# Side-chain edits in a minibinder against FabZ

The target was the 3-hydroxyacyl-[acyl-carrier-protein] dehydratase FabZ from Planctomycetota.

Target sequence: MSVQEIENRIPHRAPMRLVDEIVSEDDKRIVCRKTFRDDESFVQGHFPGYPLVPGVIQCECCLQAGAILLQKFTPEGDDVIPVATRMDNVKFKNMVRPGDTVQIEVTLKEQLSNAFFLTGKMTIDGKTTARLDFACSVTTPRESNSAAPKKESGV

Starting minibinder sequence: GKRLRLVEVEAFDMETGEALVIPPEEFELPENVPVPFRMEGLYVFRFVQEVDGKKYLVFAFFEEQ

Predicted starting complex, target first:
């Protein structure tokens, strides 16, 4: 049932839904959990005999946890999710391997209009594996490759 | 360091999760990608790209030179 709750809040699905469980949540903070499996597609061949979760996949875990936290700011009834617009201060401190369970902590630090500024931190048993700052924007749905606002011929 | 040089491209099939490493000489950065971020002394562009009806989450890694 906790996977169902996540999938009701964000459109990501297996195998690229990177959050298994919401551990806790309040207005400005969410803690999620992910257990990486031996059969995760993104560790196959990365690397033979030495499987590791790619660092950028750790970032994606934080972005998805952030999308869950920010879901309350998106219009209901639409497939709108926050769009990641920036990441900063990305650091990897420890490796993540198949079999590891990570906690994914995301905190909303600031909101300016429809822009949201967050921090993300991943841990295994309290030991940091990754941390980043990131920003998201909440806008109306667009084509997947739309990154810039268009001028509006308006009123 | 006054230019960015492409050094690695990692792509993930968004339906299957399969990871692909694309040689830099075979890759061209699309228009209208989000601004890059800093990671371990690199600049990284993150975007979704669709090719032949399949969607990929792409990370293009540049070094400052």
């Amino acid at each position: 049932m906790s996977v169902q709750e996540i999938e009701n809040r964000i459109p990501h699905r297996a195998p690229m839904r990177l959050v298994d469980e919401i551990v806790s949540e309040d207005d400005k903070r969410i803690v999620c959990r992910k257990t990486f499996r031996d059969d995760e597609s993104f560790v196959q061949g990365h690397f033979p005999g030495y499987p590791l979760v790619p660092g950028v996949i750790q970032c994606e875990c934080c972005l998805q946890a952030g999308a869950i936290l920010l879901q309350k700011f998106t219009p209901e009834g639409d497939d709108v999710i926050p769009v990641a617009t920036r990441m900063d201060n990305v650091k990897f401190k420890n490796m993540v391997r198949p079999g590891d369970t990570v906690q994914i902590e995301v905190t909303l630090k600031e909101q300016l209009s429809n822009a949201f500024f967050l921090t993300g931190k991943m841990t295994i048993d309290g030991k940091t594996t990754a941390r980043l700052d990131f920003a998201c924007s909440v806008t109306t749905p667009r084509e997947s490759n739309s990154a810039a606002p268009k001028k509006e011929s308006g009123v | 360091g006054k230019r960015l040089r492409l050094v690695e491209v990692e792509a993930f099939d968004m339906e299957t999760g399969e990871a692909l490493v694309i040689p830099p000489e075979e890759f061209e950065l699309p228009e209208n990608v989000p601004v890059p971020f800093r990671m371990e002394g690199l600049y990284v562009f993150r975007f979704v790209q669709e090719v032949d009806g399949k969607k990929y989450l792409v990370f293009a890694f540049f070094e400052e030179q």

All structures and changes in binding described here were predicted computationally, and none was measured in the laboratory.

## 1. Mutant V48H

The edit V48H, in strand 4 of the binder, gave a predicted gain. Val48 had made no consistent contact with the target, whereas histidine just reached its C-terminal Ser153, Gly154 and Val155. Elsewhere, binder Met14 settled against target Met16, while binder Phe12 lost target Pro54 and binder Met39 lost target Val90. A longer, more polar side chain may have suited the target's tail, although such light contacts explained the result only in part. This mutant became the parent sequence.

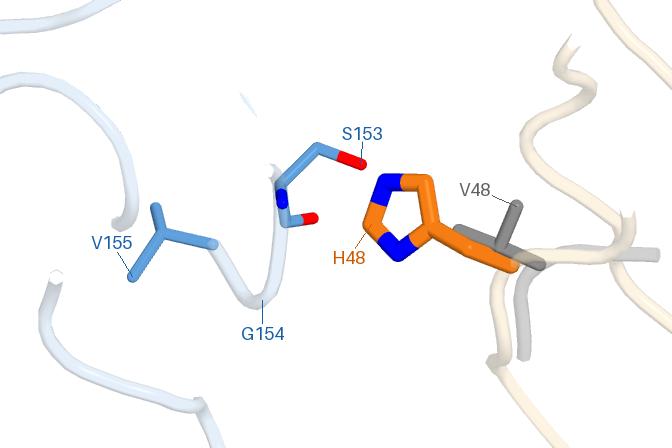
The V48H site, with the old side chain in gray, the new one in orange and target Ser153, Gly154 and Val155 in blue. These views use one predicted model apiece and draw its polar contacts as dashes; the text follows the consensus of the predictions, so the two can differ.

## 2. Mutant M14F

A predicted loss followed from M14F, in a binder loop. Methionine had rested against target Met16, which phenylalanine only grazed. Both side chains are hydrophobic, so the difference probably lay in shape: a flexible chain can adapt to a neighbour where a rigid ring cannot. Met14 was retained.

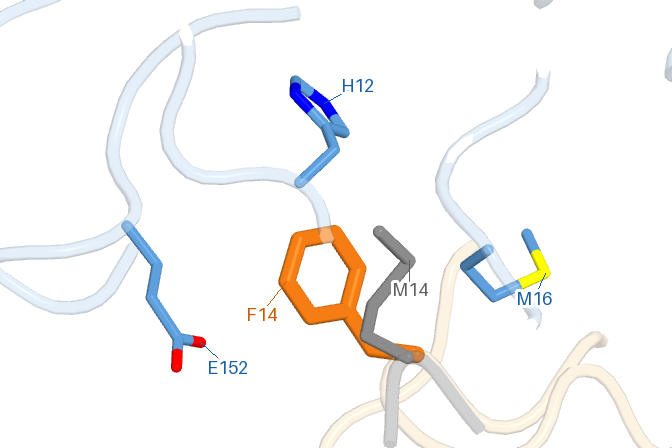
The edit M14F, shown with target His12, Met16 and Glu152.

## 3. Mutant D13R

Reversing a charge in strand 1 with D13R left predicted binding essentially unchanged. Aspartate and arginine each made only glancing contact with target Met16. In the mutant, binder Phe12 regained target Pro54, and target Phe42 picked up packing from binder Ala19 and a backbone hydrogen bond from binder Gly17, a bond also seen in the starting design. These additions brought no net benefit, and the edit was dropped.

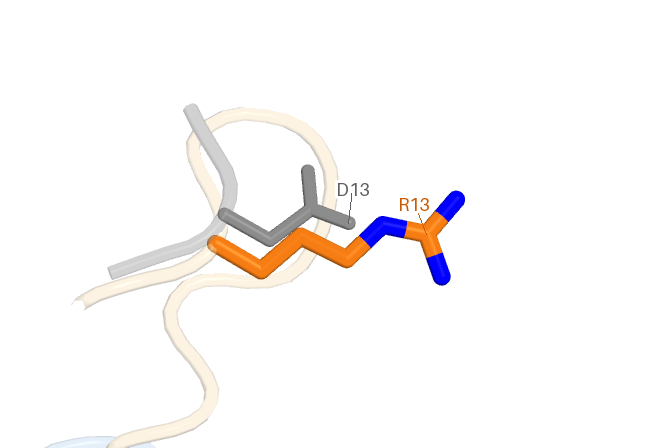
The D13R site, with no target residue near enough to be drawn.

## 4. Mutant P34Q

The loop edit P34Q produced a predicted loss. Proline had brushed target Ala84 and Thr85, while glutamine found no lasting partner. Binder Phe12, Gly17 and Ala19 gained the same contacts as in the preceding mutant, without offsetting the loss. Proline restricts the backbone and may have held this loop in a useful shape, so its value could have exceeded its slight contacts. The parent sequence kept Pro34.

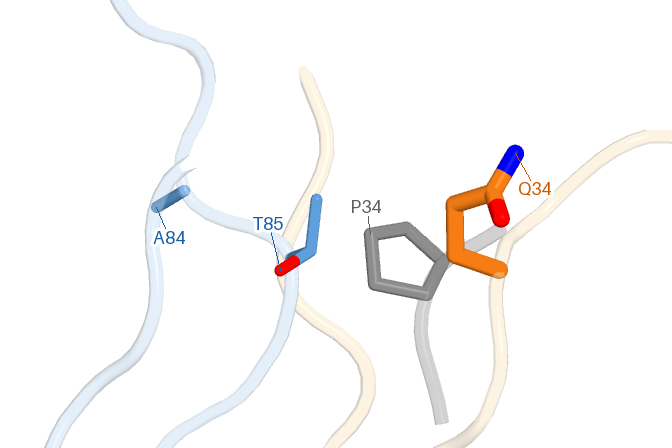
P34Q beside target Ala84 and Thr85.

## 5. Mutant A19L

In strand 2, A19L brought a predicted gain. Alanine had lacked a stable contact in the parent sequence, but leucine lay against target Phe42 and His46. The contact between binder Phe12 and target Pro54 returned, as did the backbone hydrogen bond between binder Gly17 and target Phe42. Since both had also appeared in mutants that did not improve, leucine's own packing against the rings was the likelier cause. The edit was carried forward.

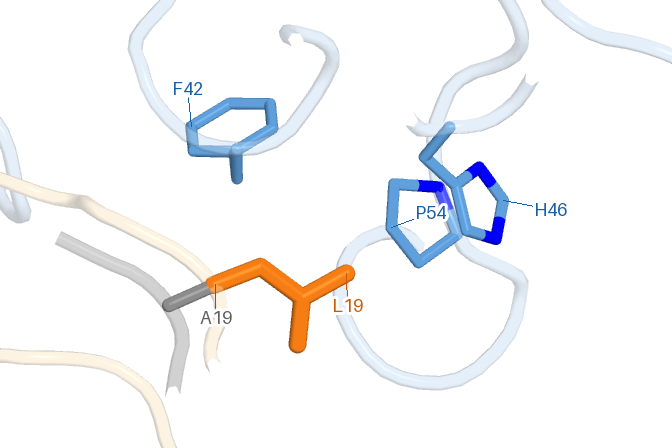
A19L with target Phe42, His46 and Pro54.

## 6. Mutant E18T

The neighbouring edit E18T made no appreciable difference to predicted binding. Glutamate and threonine both merely skirted target Ser41, which suggested that neither the negative charge nor the longer side chain contributed much at this strand 2 position. Glu18 stayed in the parent sequence.

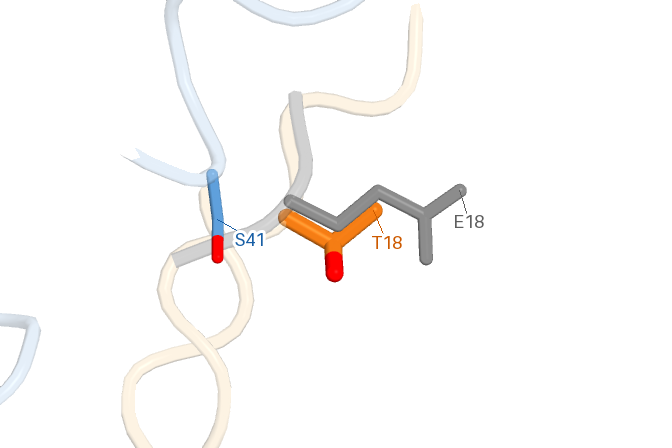
The E18T site and target Ser41.

## 7. Mutant R46Y

R46Y, in strand 4, caused a large predicted loss. Arginine had formed a salt bridge with target Glu60 while lying against target Leu63 and Met87. With tyrosine, the binder could not be placed reliably on the target. Arginine combines a positive tip with a long aliphatic stem, a plausible match for an acidic residue among hydrophobic neighbours, whereas tyrosine is uncharged and much stiffer. The edit was rejected.

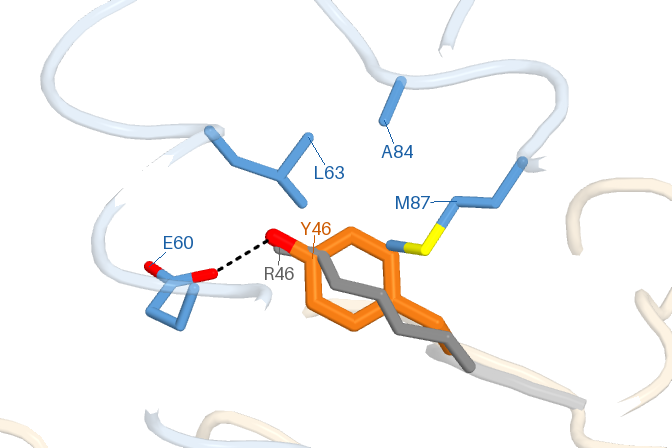
R46Y among target Glu60, Leu63, Ala84 and Met87.

## 8. Mutant R38K

Predicted binding held steady with R38K in strand 3. Lysine preserved the positive charge and, like arginine, had only marginal contact with target Val90. The position appeared peripheral, although so conservative an exchange could not show whether the charge mattered. The parent sequence was unchanged.

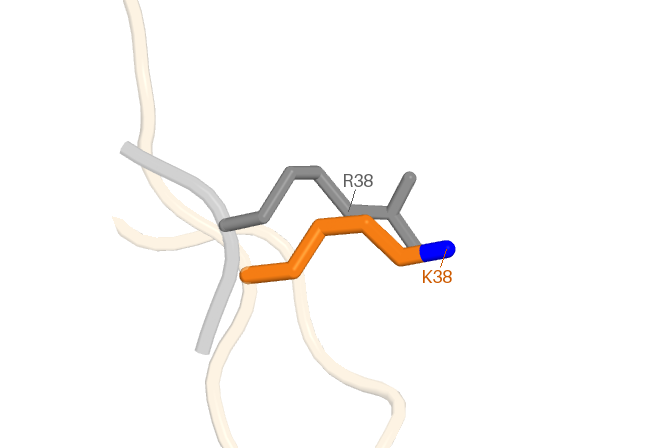
The edit R38K, with no target residue within drawing distance.

## 9. Mutant L57Y

The strand 5 edit L57Y led to a large predicted loss. Leucine had sat against target Glu60, the salt-bridge partner of binder Arg46, and the mutant yielded no dependable arrangement of the complex. There may have been too little room for an aromatic ring beside that charged pair, but no trustworthy contacts were available to confirm this. Leu57 was kept.

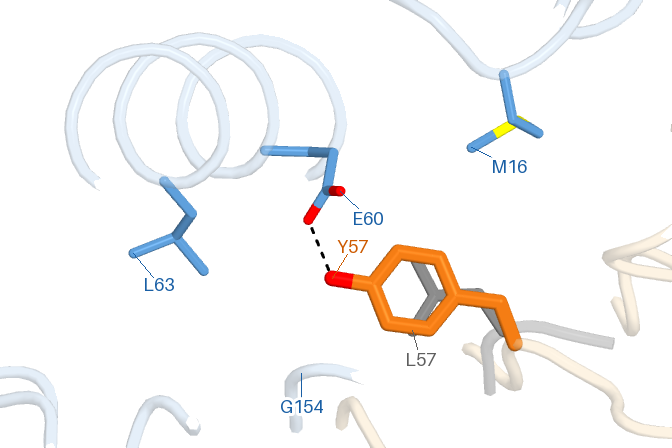
L57Y with target Met16, Glu60, Leu63 and Gly154.

## 10. Mutant M14G

Removing a loop side chain through M14G resulted in a large predicted loss. The packing of methionine against target Met16 dwindled to a faint contact, and glycine may also have loosened the loop. Phenylalanine had weakened the same contact at a smaller cost. Together, these mutants suggested that the position benefited from hydrophobic bulk, preferably of an adaptable shape, and Met14 again remained.

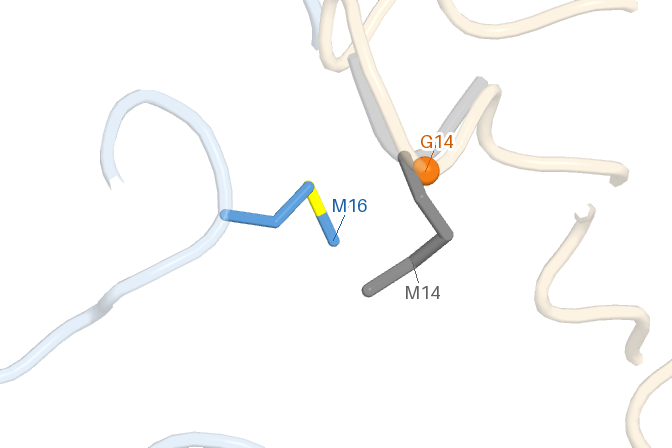
M14G next to target Met16.

## 11. Mutant F59Y

Adding a hydroxyl group in strand 5, through F59Y, yielded a predicted gain. Tyrosine preserved the contacts of phenylalanine with target Val56 and Glu60 and added a hydrogen bond to Glu60. That bond probably accounted for the gain, since a carboxylate is a good acceptor and the ring could present a donor without giving up its packing. Tyr59 entered the parent sequence.

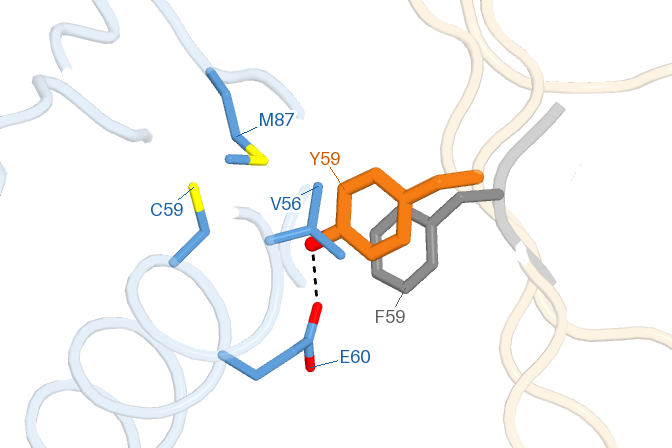
F59Y among target Val56, Cys59, Glu60 and Met87.

## 12. Mutant R46P

With R46P, the binder suffered a large predicted loss. Where arginine had paired with target Glu60 and leaned on target Leu63, proline left the binding mode unresolved. Proline lacks a backbone amide hydrogen and may have distorted strand 4. Tyrosine had also fared badly here, however, so the missing salt bridge was the simplest shared explanation. Arg46 was retained.

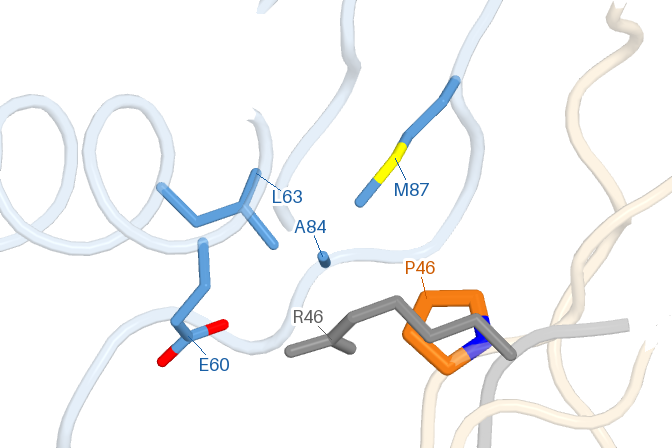
The R46P site with target Glu60, Leu63, Ala84 and Met87.

## 13. Mutant M39S

M39S, in strand 3, was neutral for predicted binding. Methionine had contacted target Val56, Val90 and Phe92, whereas the small, polar serine only just reached Val90 and Phe92. The contacts did not explain why so much packing could go without penalty; methionine may have contributed less than its position implied. The edit was not adopted.

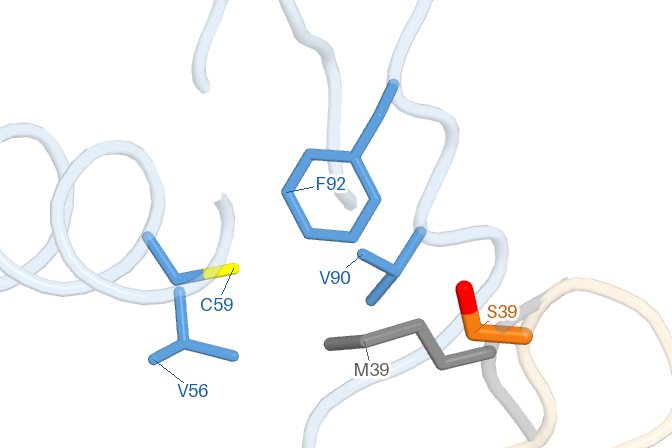
M39S with target Val56, Cys59, Val90 and Phe92.

## 14. Mutant E40N

Neither a predicted gain nor a loss emerged from the loop edit E40N. Glutamate had rested on target Phe92 and hydrogen-bonded to its backbone, while asparagine made only slight contact with target Val90 and Phe92. Binder Phe12 also lost a contact with target Met16. The hydrogen bond was apparently dispensable, perhaps because water competes well for such bonds in loops. The parent sequence kept Glu40.

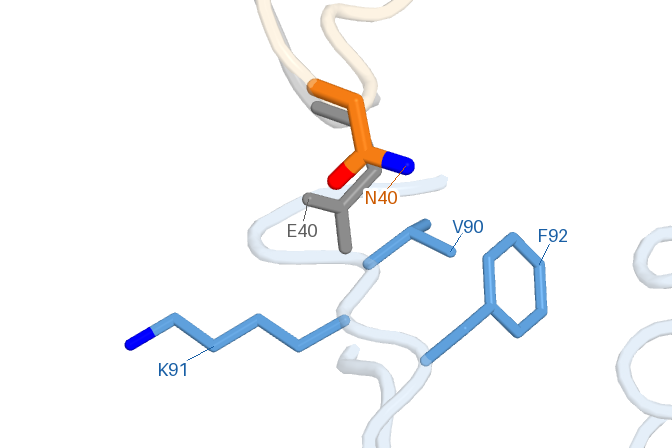
E40N alongside target Val90, Lys91 and Phe92.

## 15. Mutant F12H

A large predicted loss accompanied F12H in strand 1. Phenylalanine had nestled among target Met16, Phe42, Pro54, Val56 and Ile57, and histidine retained only Ile57. Although also aromatic, histidine is smaller and more polar, so it probably filled this hydrophobic pocket poorly and brought in nitrogen atoms that are costly to bury. Phe12 remained in the binder.

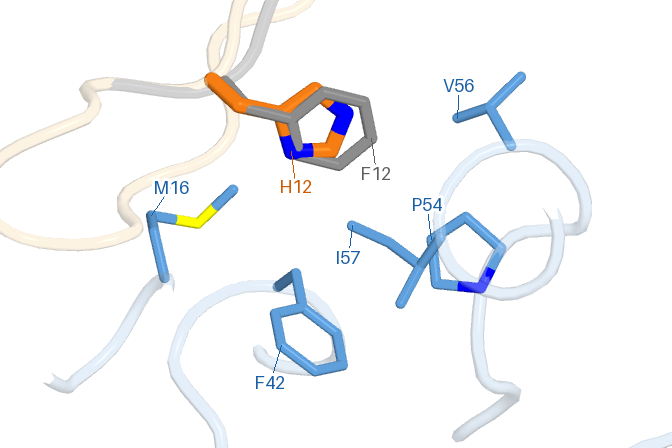
F12H among target Met16, Phe42, Pro54, Val56 and Ile57.

## 16. Mutant L19K

Introducing a charge into strand 2 with L19K gave a predicted loss. Leucine's packing against target Phe42 and His46 was reduced to a light touch on His46. In addition, binder Phe12 parted from target Met16, and binder Phe61 from target Val56. As leucine had outperformed both alanine and lysine, the site seemed to reward nonpolar bulk more than length alone. Leu19 was preserved.

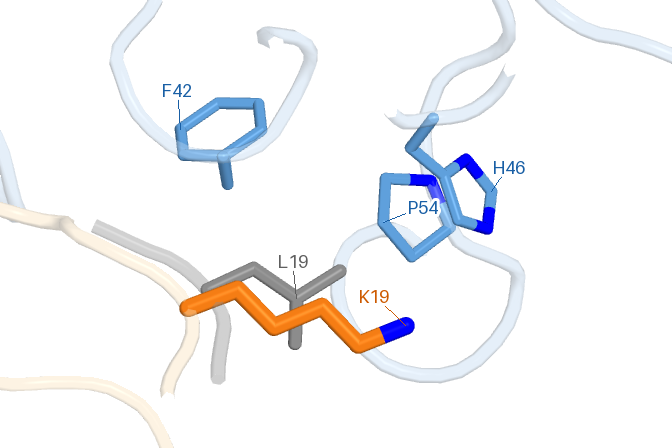
The edit L19K with target Phe42, His46 and Pro54.

## 17. Mutant G17Y

The edit G17Y, also in strand 2, incurred a large predicted loss. Glycine had formed a main-chain hydrogen bond with the backbone of target Phe42, and the mutant had no well-defined position on the target. Such a bond draws the chains close together, which probably left no space for a tyrosine ring. The edit was discarded.

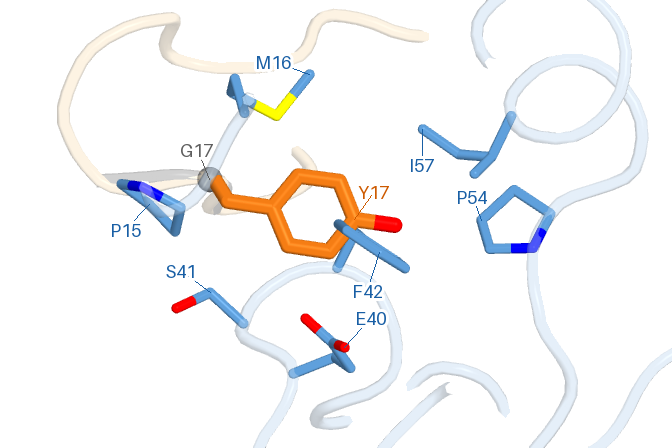
G17Y laid onto the pose of the earlier design, with target residues including Pro15, Met16, Ser41 and Phe42.

## 18. Mutant L57F

In strand 5, L57F produced a large predicted loss. Leucine had lain against target Glu60, but with phenylalanine the placement of the binder became uncertain, as it had with tyrosine. The tyrosine hydroxyl was therefore unlikely to have been the main problem, and the size or flat shape of the ring was the more probable cause. Leu57 stayed.

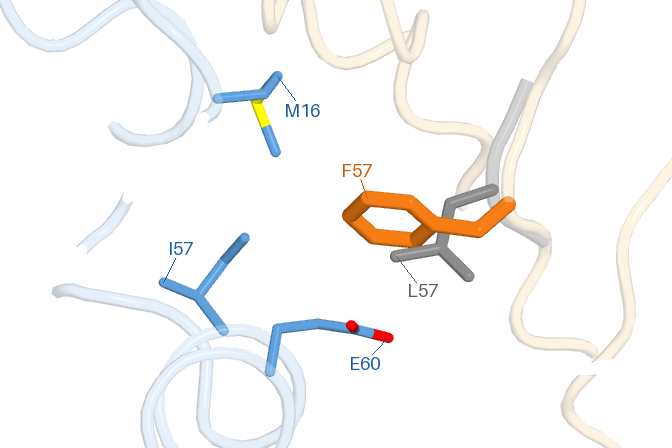
L57F beside target Met16, Ile57 and Glu60.

## 19. Mutant M39L

The strand 3 edit M39L resulted in a predicted gain. Leucine kept the contacts with target Val90 and Phe92 but gave up target Val56, while binder Val35 came to rest on target Arg86. Because serine had matched methionine, the amount of packing alone could not explain this position. The branched, less flexible leucine may have fitted better, or the new Val35 contact may have helped. The edit was carried forward.

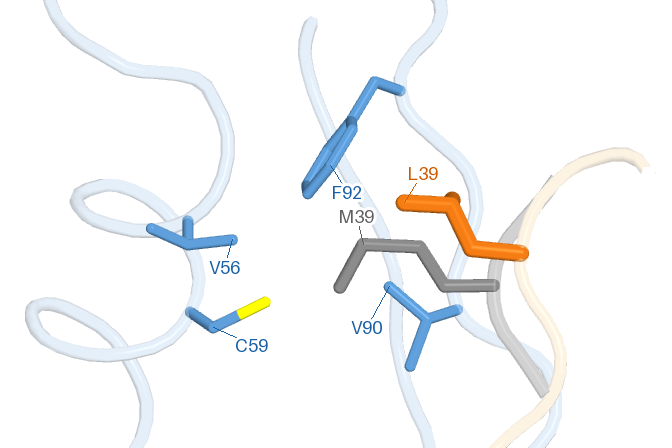
M39L with target Val56, Cys59, Val90 and Phe92.

## The final design and the preferences of FabZ

The best design combined V48H, A19L, F59Y and M39L. It showed a large predicted gain over the starting minibinder, and its interface was modelled with confidence.

Final sequence: GKRLRLVEVEAFDMETGELLVIPPEEFELPENVPVPFRLEGLYVFRFHQEVDGKKYLVYAFFEEQ

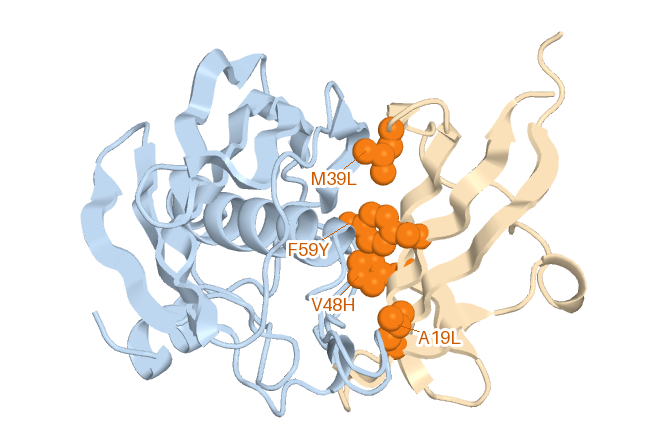
The whole final complex, with the target in pale blue, the binder in pale orange and the side chains that differ from the start as orange spheres.

The predictions favored a binder that filled the hydrophobic pocket formed by target Met16, Phe42, Pro54, Val56 and Ile57. Binder Phe12 occupied it, supported by a flexible methionine at position 14 and a leucine at position 19 against target Phe42 and His46. Glycine was preferred at binder position 17, where the backbones were hydrogen-bonded.

Around target Glu60, the predictions favored a salt bridge from binder Arg46, a hydrogen bond from binder Tyr59 and aliphatic packing from binder Leu57. Further benefit came with leucine at binder position 39, against target Val90 and Phe92, and histidine at position 48, which lay against target Ser153 in the final complex. Binder Phe37 and Phe61 added hydrophobic contacts and Thr16 a backbone hydrogen bond, but these were never edited, so their importance remained untested.

The exchanges tried at binder positions 13, 18, 38 and 40 mattered little. The changes to avoid in the binder, according to the predictions, were replacing Arg46 or Pro34, placing aromatic rings at positions 14, 17 or 57, removing the side chain at position 14, and putting polar or charged residues at positions 12 and 19.